Engineer: The target is a bacterial Knr4/Smi1-like domain-containing protein: MSQRPKAVLLFQRRREFDDGAIMEMKIWQVPEPVPPTNHGFKYSLFYGSGGERLIGYDNERGKGDHKHLSDGEVPYVFTTIERSIADFLDDVSFARGES

The starting antibody Fv, numbered sequentially along each chain, is: VH: EVQLVESGGGLVQPGGSLRLSCAASGFTFTNTFMNWVRQAPGKGLEWVGEIENLLYRITTHYAESVKGRFTISRDDSKNSLYLQMNSLKTEDTAVYYCARLGYAVLIPTNPNDLKQPWGQGTTVTVSS VL: DIVMTQTPLSLSVTPGQPASISCKSSQSLKDRFGDNLLNWVLQKPGQSPQRLIYEADYRDSGVPDRFSGSGSGTDFTLKISRVEAEDVGVYYCMQIYKNPTFGQGTKLEIK

Backbone model:
């Protein structure tokens, strides 16, 4: 039985906030870009409360790089993975009323 | 060659203070979270705390057993991790390891960035 | 804190025979992606710990294929299909679902 992935798990972080909100992040380095993107990462960055997604960044399901906000999803311009993490964390901080 | 080298351990009386250091080399220290783990004589492993990298604003988290007494810090210009231990108790007696735990490699610019190194440990003895 | 309970705490095994170690957590370690945030770590005599298995069933680089992990949610197992002399040491399960915690350890010896 072959190992599940050719992908390499680079980053995994789960954090539960005092108010019960959850942040869960995963990032893989993949041998081939996830269509239609042309970079070498697969990622899913999640922030939610009460079982509801409030903020999400991902490039899954053939939709390219995009983000989810409370008012829908929009395309996201990927430059670097650390920029994507920073943008996600900024969105979480803003949603939580933190600067 | 990935290396983590702890230092600063020694004998100290209860109520005293001690500062441990961990020197890192061979991987991209600034891109990873760092951890302290301890092992009391004849006992199992116990997580002490972690420090995140700059992207995560260098936030720290601690085990309840050390919260308020221990402080983790880092100096990215020196590739160094520190553990300040205050108000030491006899139950703090242990070998202290610095380590990379989990999957906290944000930017793999070096094949060694994917390794999960632990140091060789430094011994802290808290005794009257 | 999530309590991790290992059984047995000690094993004595004839070389070439299998070994099995159980780890149970006080709550589910499954994240929203369906992955189990459970690692297995080996501390050989006189050495620092080293990770063997991550996400319950992935072998780390360089770990022999006689080591395998399984389980989901709260119940996890590490198996060694054929124990060798170099496998002696203390095996810990460790969760990273919250602040990390370790099981008590299982000491594996050759008989």
């Amino acid at each position: 039985m072959s190992q599940r992935p050719k992908a390499v798990l680079l980053f995994q972080r789960r954090r539960e906030f005092d108010d019960g909100a959850i942040m869960e992040m995963k990032i893989w380095q993949v041998p081939e870009p996830v269509p239609p993107t042309n970079h070498g990462f697969k990622y899913s960055l999640f922030y939610g409360s009460g079982g509801e997604r409030l903020i999400g960044y991902d490039n899954e399901r053939g939709k390219g790089d995009h983000k989810h906000l409370s008012d829908g999803e929009v395309p996201y311009v990927f430059t670097t993975i650390e920029r994507s993490i920073a943008d996600f964390l900024d969105d979480v901080s803003f949603a939580r009323g933190e600067s | 060659e990935v290396q983590l080298v702890e230092s600063g351990g020694g004998l100290v009386q209860p109520g005293g203070s001690l500062r441990l250091s961990c020197a890192a080399s061979g991987f991209t220290f600034t891109n990873t979270f760092m951890n302290w783990v301890r092992q009391a004589p004849g006992k199992g492993l116990e997580w002490v705390g972690e420090i995140e990298n700059l992207l995560y604003r260098i936030t720290t988290h601690y085990a309840e057993s050390v919260k308020g007494r221990f402080t983790i810090s880092r100096d990215d210009s020196k590739n160094s991790l520190y553990l300040q231990m205050n108000s030491l108790k006899t139950e703090d007696t242990a070998v202290y390891y610095c380590a990379r735990l989990g999957y906290a490699v944000l930017i793999p610019t070096n094949p060694n960035d994917l390794k999960q190194p632990w140091g060789q440990g430094t011994t802290v003895t808290v005794s009257s | 804190d999530i309590v991790m309970t290992q059984t047995p705490l000690s094993l004595s095994v004839t070389p070439g025979q299998p070994a099995s170690i159980s780890c149970k957590s006080s709550q589910s370690l499954k994240d929203r992606f369906g992955d189990n945030l459970l690692n297995w770590v080996l501390q050989k005599p006189g050495q620092s710990p080293q990770r063997l298995i991550y996400e319950a069933d992935y072998r780390d680089s360089g770990v022999p294929d006689r080591f395998s992990g399984s389980g989901s949610g709260t119940d996890f197992t590490l198996k060694i299909s054929r124990v060798e002399a170099e496998d002696v040491g203390v095996y810990y399960c460790m969760q990273i679902y919250k602040n990390p915690t370790f099981g008590q350890g299982t000491k594996l010896e050759i008989k």

Analyst: Every structure and outcome here comes from computed predictions, and none is measured.

Engineer: Does VL R32→S favour binding or disfavour it?

Analyst: Neither, the prediction suggests. In CDR-L1, arginine lies against target E24 and F46 and hydrogen-bonds to E24 through its backbone. Serine gives up the packing but keeps that bond and adds another to E24. Elsewhere, VH I107 gains a backbone hydrogen bond to target E82, and VL Y58 meets target W28. Gains and losses may cancel, and the parent sequence keeps arginine.

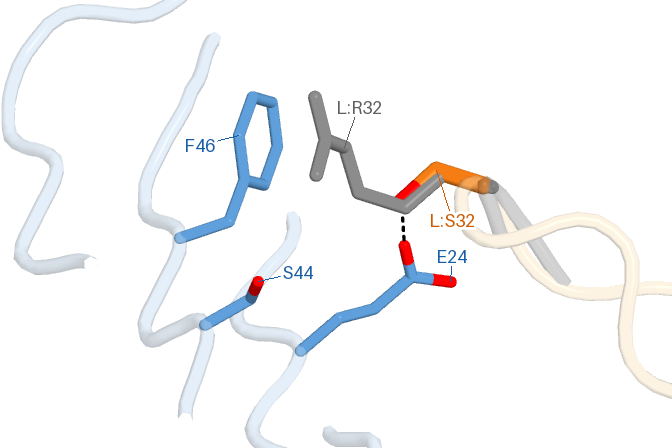
VL R32→S, with the old side chain in grey, the new one in orange and target E24, S44 and F46 in blue. Only one of the repeated predictions is pictured each time, with dashes for its possible hydrogen bonds; the text goes by what most predictions agree on, which may be fewer bonds.

Engineer: Does the VL D31→E design bind the target more tightly than the parent sequence?

Analyst: No, predicted binding is essentially unchanged. Either acid at this CDR-L1 position forms a salt bridge with target K26 while sitting near the like charge of target E24. The longer side chain preserves both attraction and repulsion, and aspartate stays.

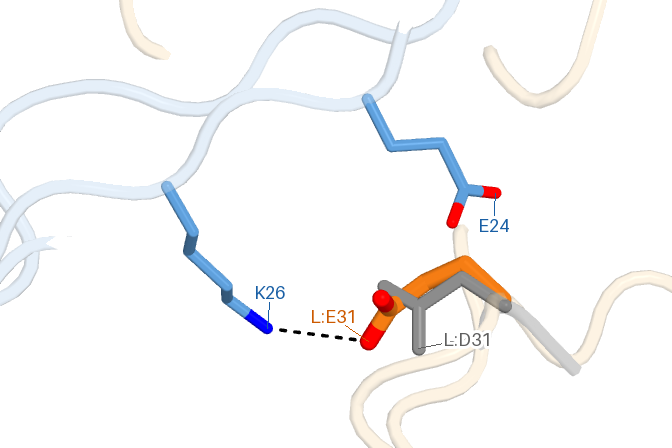
VL D31→E beside target E24 and K26.

Engineer: Characterise the binding outcome of VL Y58→G.

Analyst: Unchanged binding, as modelled. This CDR-L2 tyrosine only grazes target Q3, and glycine has no lasting contact, so the ring seems to contribute little. The swap is not kept.

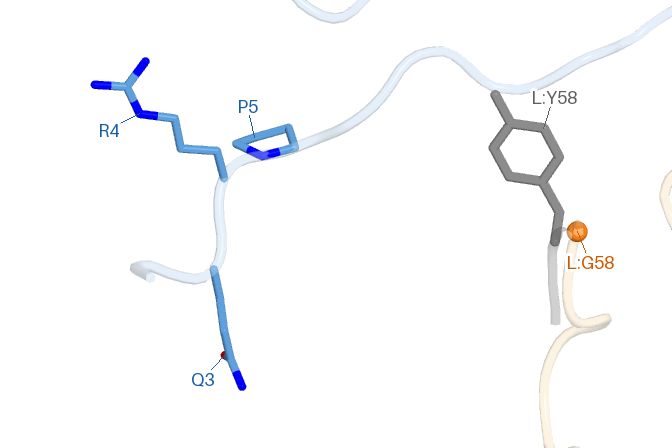
VL Y58→G with target Q3, R4 and P5.

Engineer: Does VH V105→L help binding or hinder it?

Analyst: Neither, by the prediction. Valine in CDR-H3 brushes target L10 and F11, while leucine brushes only F11. The extra carbon finds no substantial packing, and valine remains.

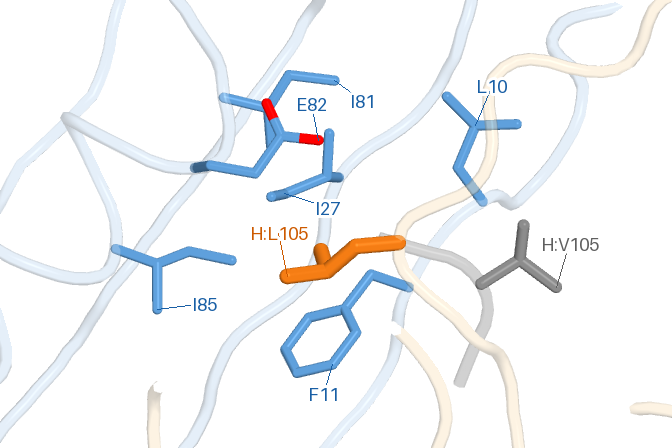
VH V105→L among target L10, F11, I27, I81, E82 and I85.

Engineer: Is binding tighter with VH Y103→F than with the parent sequence?

Analyst: Yes, it is predicted to be tighter, and this design becomes the parent sequence. Both CDR-H3 residues rest against target L9, F11 and Q12 and form a backbone-to-backbone hydrogen bond with Q12, so the contacts don't explain the gain. One possibility is that tyrosine's hydroxyl is costly to bury on this largely nonpolar patch, a cost phenylalanine avoids.

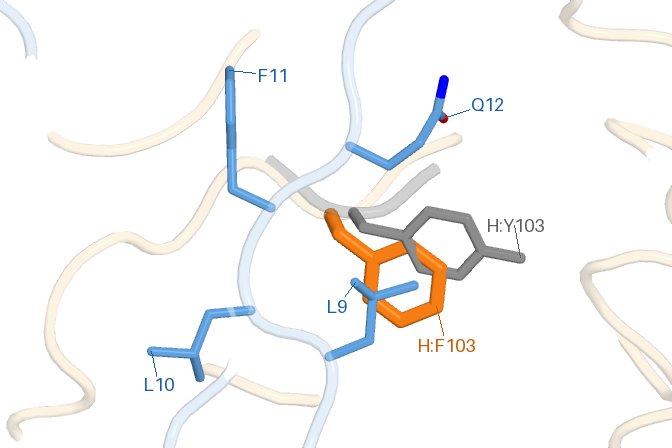
VH Y103→F against target L9, L10, F11 and Q12.

Engineer: How would you characterise VL D57→W?

Analyst: Computed binding is unchanged. Neither the small acid nor the large aromatic makes a stable contact with the target from this CDR-L2 position. The parent sequence retains aspartate.

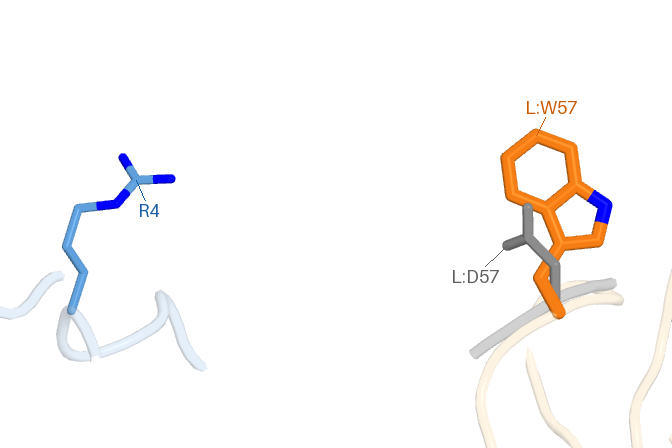
VL D57→W shown with target R4.

Engineer: Is VL F33→L favourable or unfavourable for binding?

Analyst: Favourable in the prediction, so it is carried forward. In the parent sequence, this CDR-L1 phenylalanine leans on target K26 and S44. Leucine keeps only the K26 contact, and VL D31 loses its salt bridge to that lysine. These losses don't account for an improvement, though a smaller, more flexible side chain may fit more easily along the lysine's hydrocarbon stem.

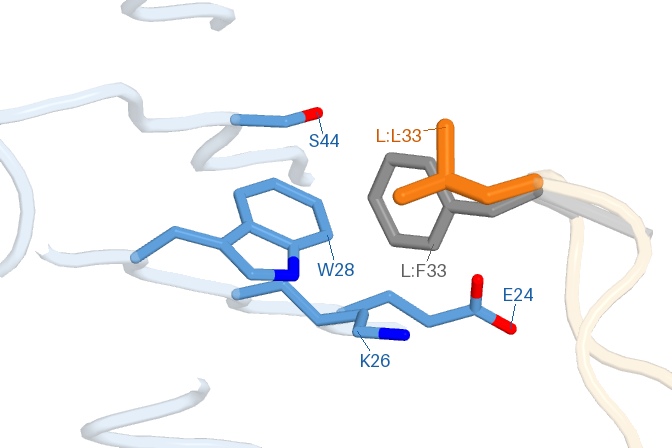
VL F33→L near target E24, K26, W28 and S44.

Engineer: Does VH I107→L tighten binding relative to the new parent sequence?

Analyst: No, modelled binding is about the same. Both isomers sit against target E82 from CDR-H3, which suggests that the position of the branch matters little. Isoleucine stays.

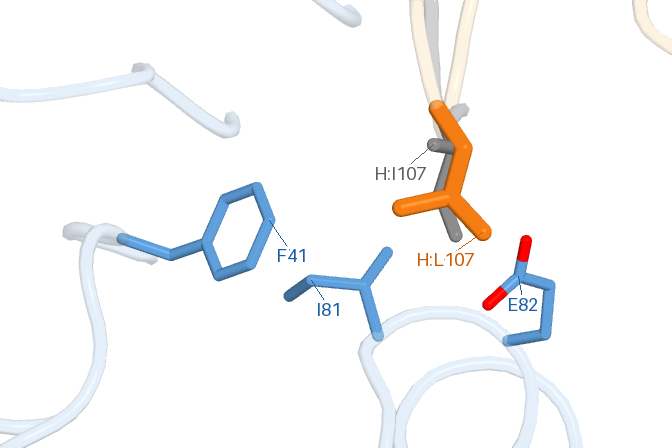
VH I107→L with target F41, I81 and E82.

Engineer: Describe the binding outcome of VH P108→Y.

Analyst: No real change is predicted. Proline in CDR-H3 contacts target L10, and tyrosine extends to target Q29 as well. Meanwhile VL L33 picks up target S44, but VH L106 comes away from target I85. The packing appears to be redistributed without net benefit, and proline is retained.

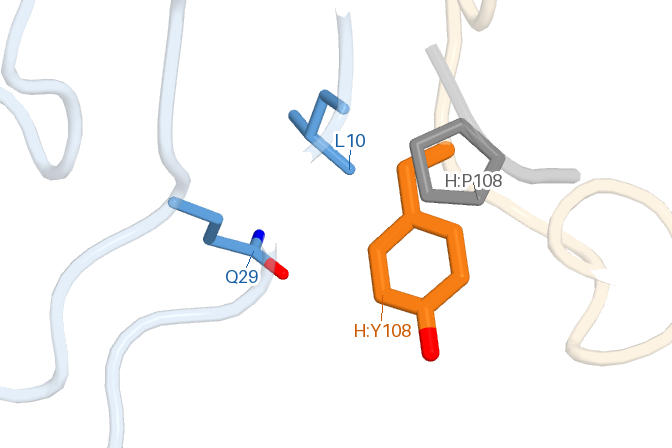
VH P108→Y beside target L10 and Q29.

Engineer: Does VH L114→A work for binding or against it?

Analyst: Neither, it seems from the prediction. Shortening this CDR-H3 residue removes its contact with target V8. VH V105 also loses its backbone hydrogen bond with target L10, and VH I107 its packing on target E82, while VL Y54 gains contact with target L9. Why those losses cost so little is unclear. Leucine stays.

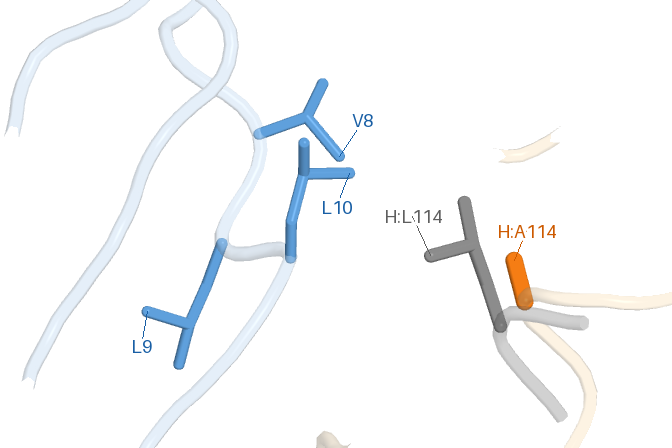
VH L114→A with target V8, L9 and L10.

Engineer: Does the VH L55→I design hold the target more tightly than the parent sequence?

Analyst: No, its expected affinity is much the same. Leucine in CDR-H2 lies on target I85 and A86, whereas isoleucine lies on E82 and I85. Either hydrophobic shape apparently suits this helical surface, and the swap is set aside.

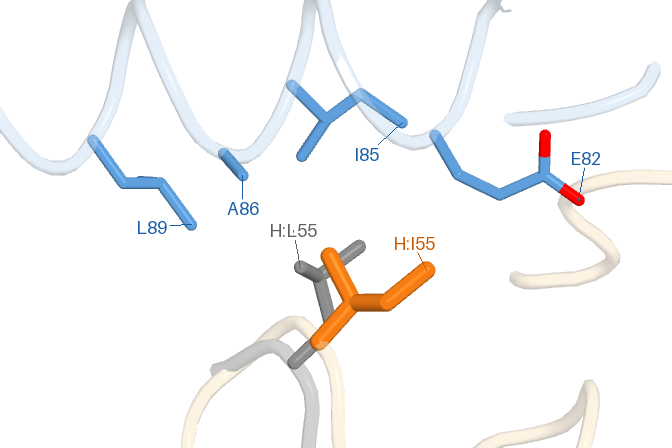
VH L55→I along target E82, I85, A86 and L89.

Engineer: Characterise the effect of VL I96→A on binding.

Analyst: Unchanged, as computed. Isoleucine in CDR-L3 only skims target Q12. Alanine makes no persistent contact, and VL Y54 settles against target L9. There was probably little to lose, and the parent sequence stands.

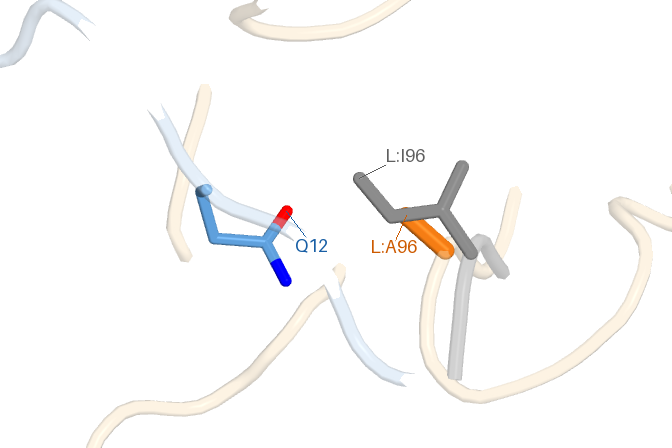
VL I96→A shown with target Q12.

Engineer: Does VH T109→R favour or disfavour binding?

Analyst: Neither, as modelled. This CDR-H3 position has no consistent contact with the target as threonine or as arginine, so the added charge gains no steady partner there. Threonine remains.

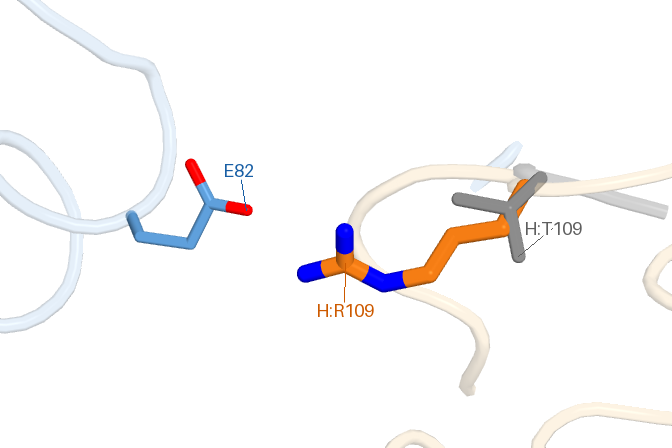
VH T109→R shown with target E82.

Engineer: Does VL I96→M give tighter binding than the parent sequence?

Analyst: No, predicted binding is essentially level. Methionine is longer and more flexible, yet it loses isoleucine's faint touch on target Q12. As with alanine, VL Y54 gains contact with target L9, and the swap is not adopted.

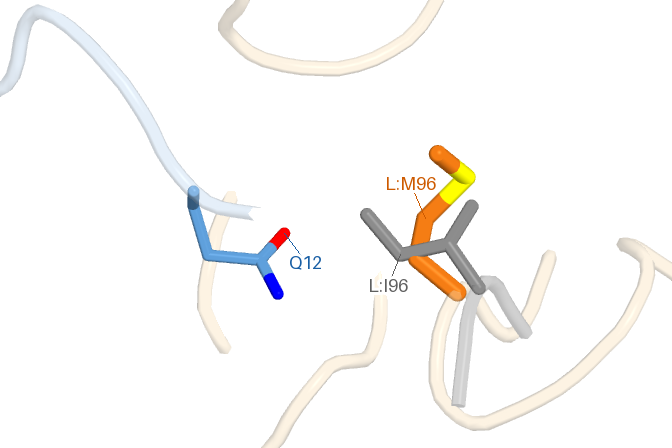
VL I96→M with target Q12.

Engineer: What is the binding outcome of VL I96→Y?

Analyst: Unchanged binding is predicted, so isoleucine stays. Tyrosine does turn the glancing contact with target Q12 into proper packing. Yet small, branched, flexible and aromatic residues all fare alike here, which suggests that this contact carries little weight.

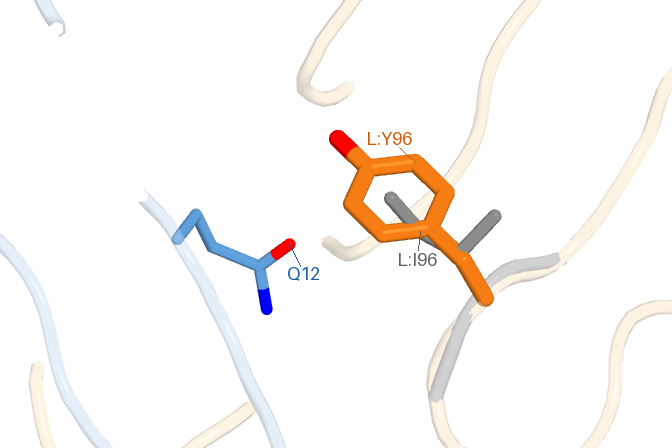
VL I96→Y beside target Q12.

Engineer: Does VH Y56→G strengthen binding or weaken it?

Analyst: It strengthens predicted binding, and the swap is kept. The CDR-H2 tyrosine fills a hydrophobic patch made of target F11, M25, I85 and L89. Glycine makes no stable contact itself, but nearby VH L54 now covers F11, I85 and L89. VH H61 loses a hydrogen bond to target R13, and VH F103 its packing on target Q12. Removing the ring and freeing the backbone plausibly lets the loop reseat, with leucine taking over the patch in a more comfortable arrangement.

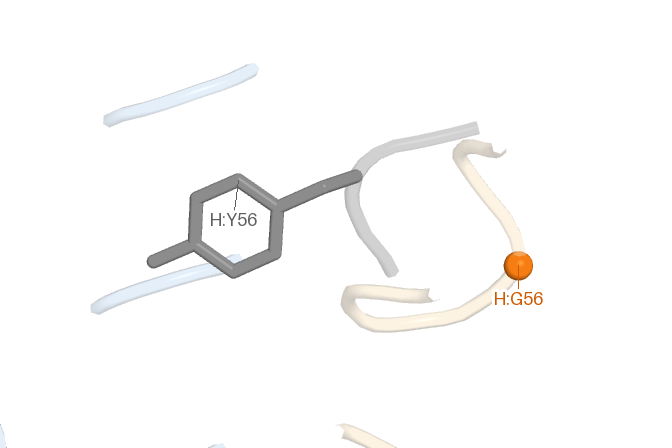
VH Y56→G, with the old binder laid onto the new pose and no target residue close enough to be drawn.

Engineer: Which design is best overall?

Analyst: The one carrying VH Y56→G + VH Y103→F + VL F33→L. It is predicted to bind far better than the start, and its interface is modelled with confidence. Its sequence is: VH: EVQLVESGGGLVQPGGSLRLSCAASGFTFTNTFMNWVRQAPGKGLEWVGEIENLLGRITTHYAESVKGRFTISRDDSKNSLYLQMNSLKTEDTAVYYCARLGFAVLIPTNPNDLKQPWGQGTTVTVSS VL: DIVMTQTPLSLSVTPGQPASISCKSSQSLKDRLGDNLLNWVLQKPGQSPQRLIYEADYRDSGVPDRFSGSGSGTDFTLKISRVEAEDVGVYYCMQIYKNPTFGQGTKLEIK

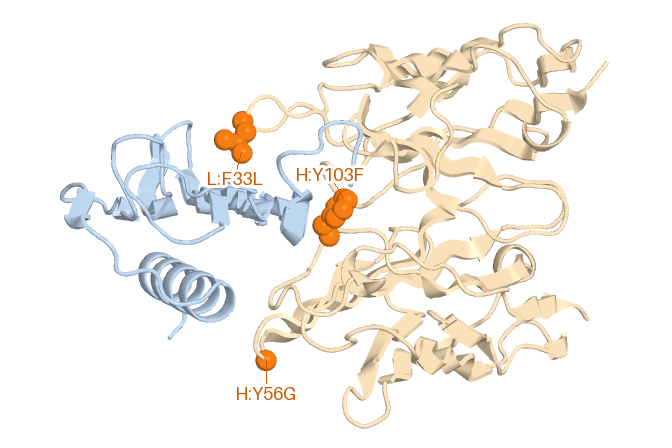
The whole final complex, with the target in pale blue, the binder in pale orange and the side chains that differ from the start as orange spheres.

Engineer: What does this target want from a binder?

Analyst: The predictions favour nonpolar cover over target F11 and the adjoining helix. VH F33, L54, F103, A104 and L106 gather around F11, while VH L54, L55 and L106 meet target I85. CDR-H3 also pairs its backbone with the target strand at L10 and Q12. Phenylalanine is preferred to tyrosine at VH 103, and glycine to tyrosine at VH 56, probably to make way for VH L54.

Around that core, they favour complementary charges. VH E50 and E52 pair with target R13, and E52 also with target R15, while VL D35 and E55 pair with target K26. VH R57 meets target D90, VL K98 meets target E16, and VL Y97 hydrogen-bonds to target R14. These positions are not varied, so their importance is inferred from contacts alone. Beside target K26, leucine is preferred to phenylalanine at VL 33.

The predictions argue against restoring the hydroxyl at VH 103 or the rings at VH 56 and VL 33. They give no reward for extra bulk at VL 57, VL 96 or VH 108, or for a positive charge at VH 109. Avoid judging a swap by added contact alone, since each predicted gain here comes with a smaller side chain.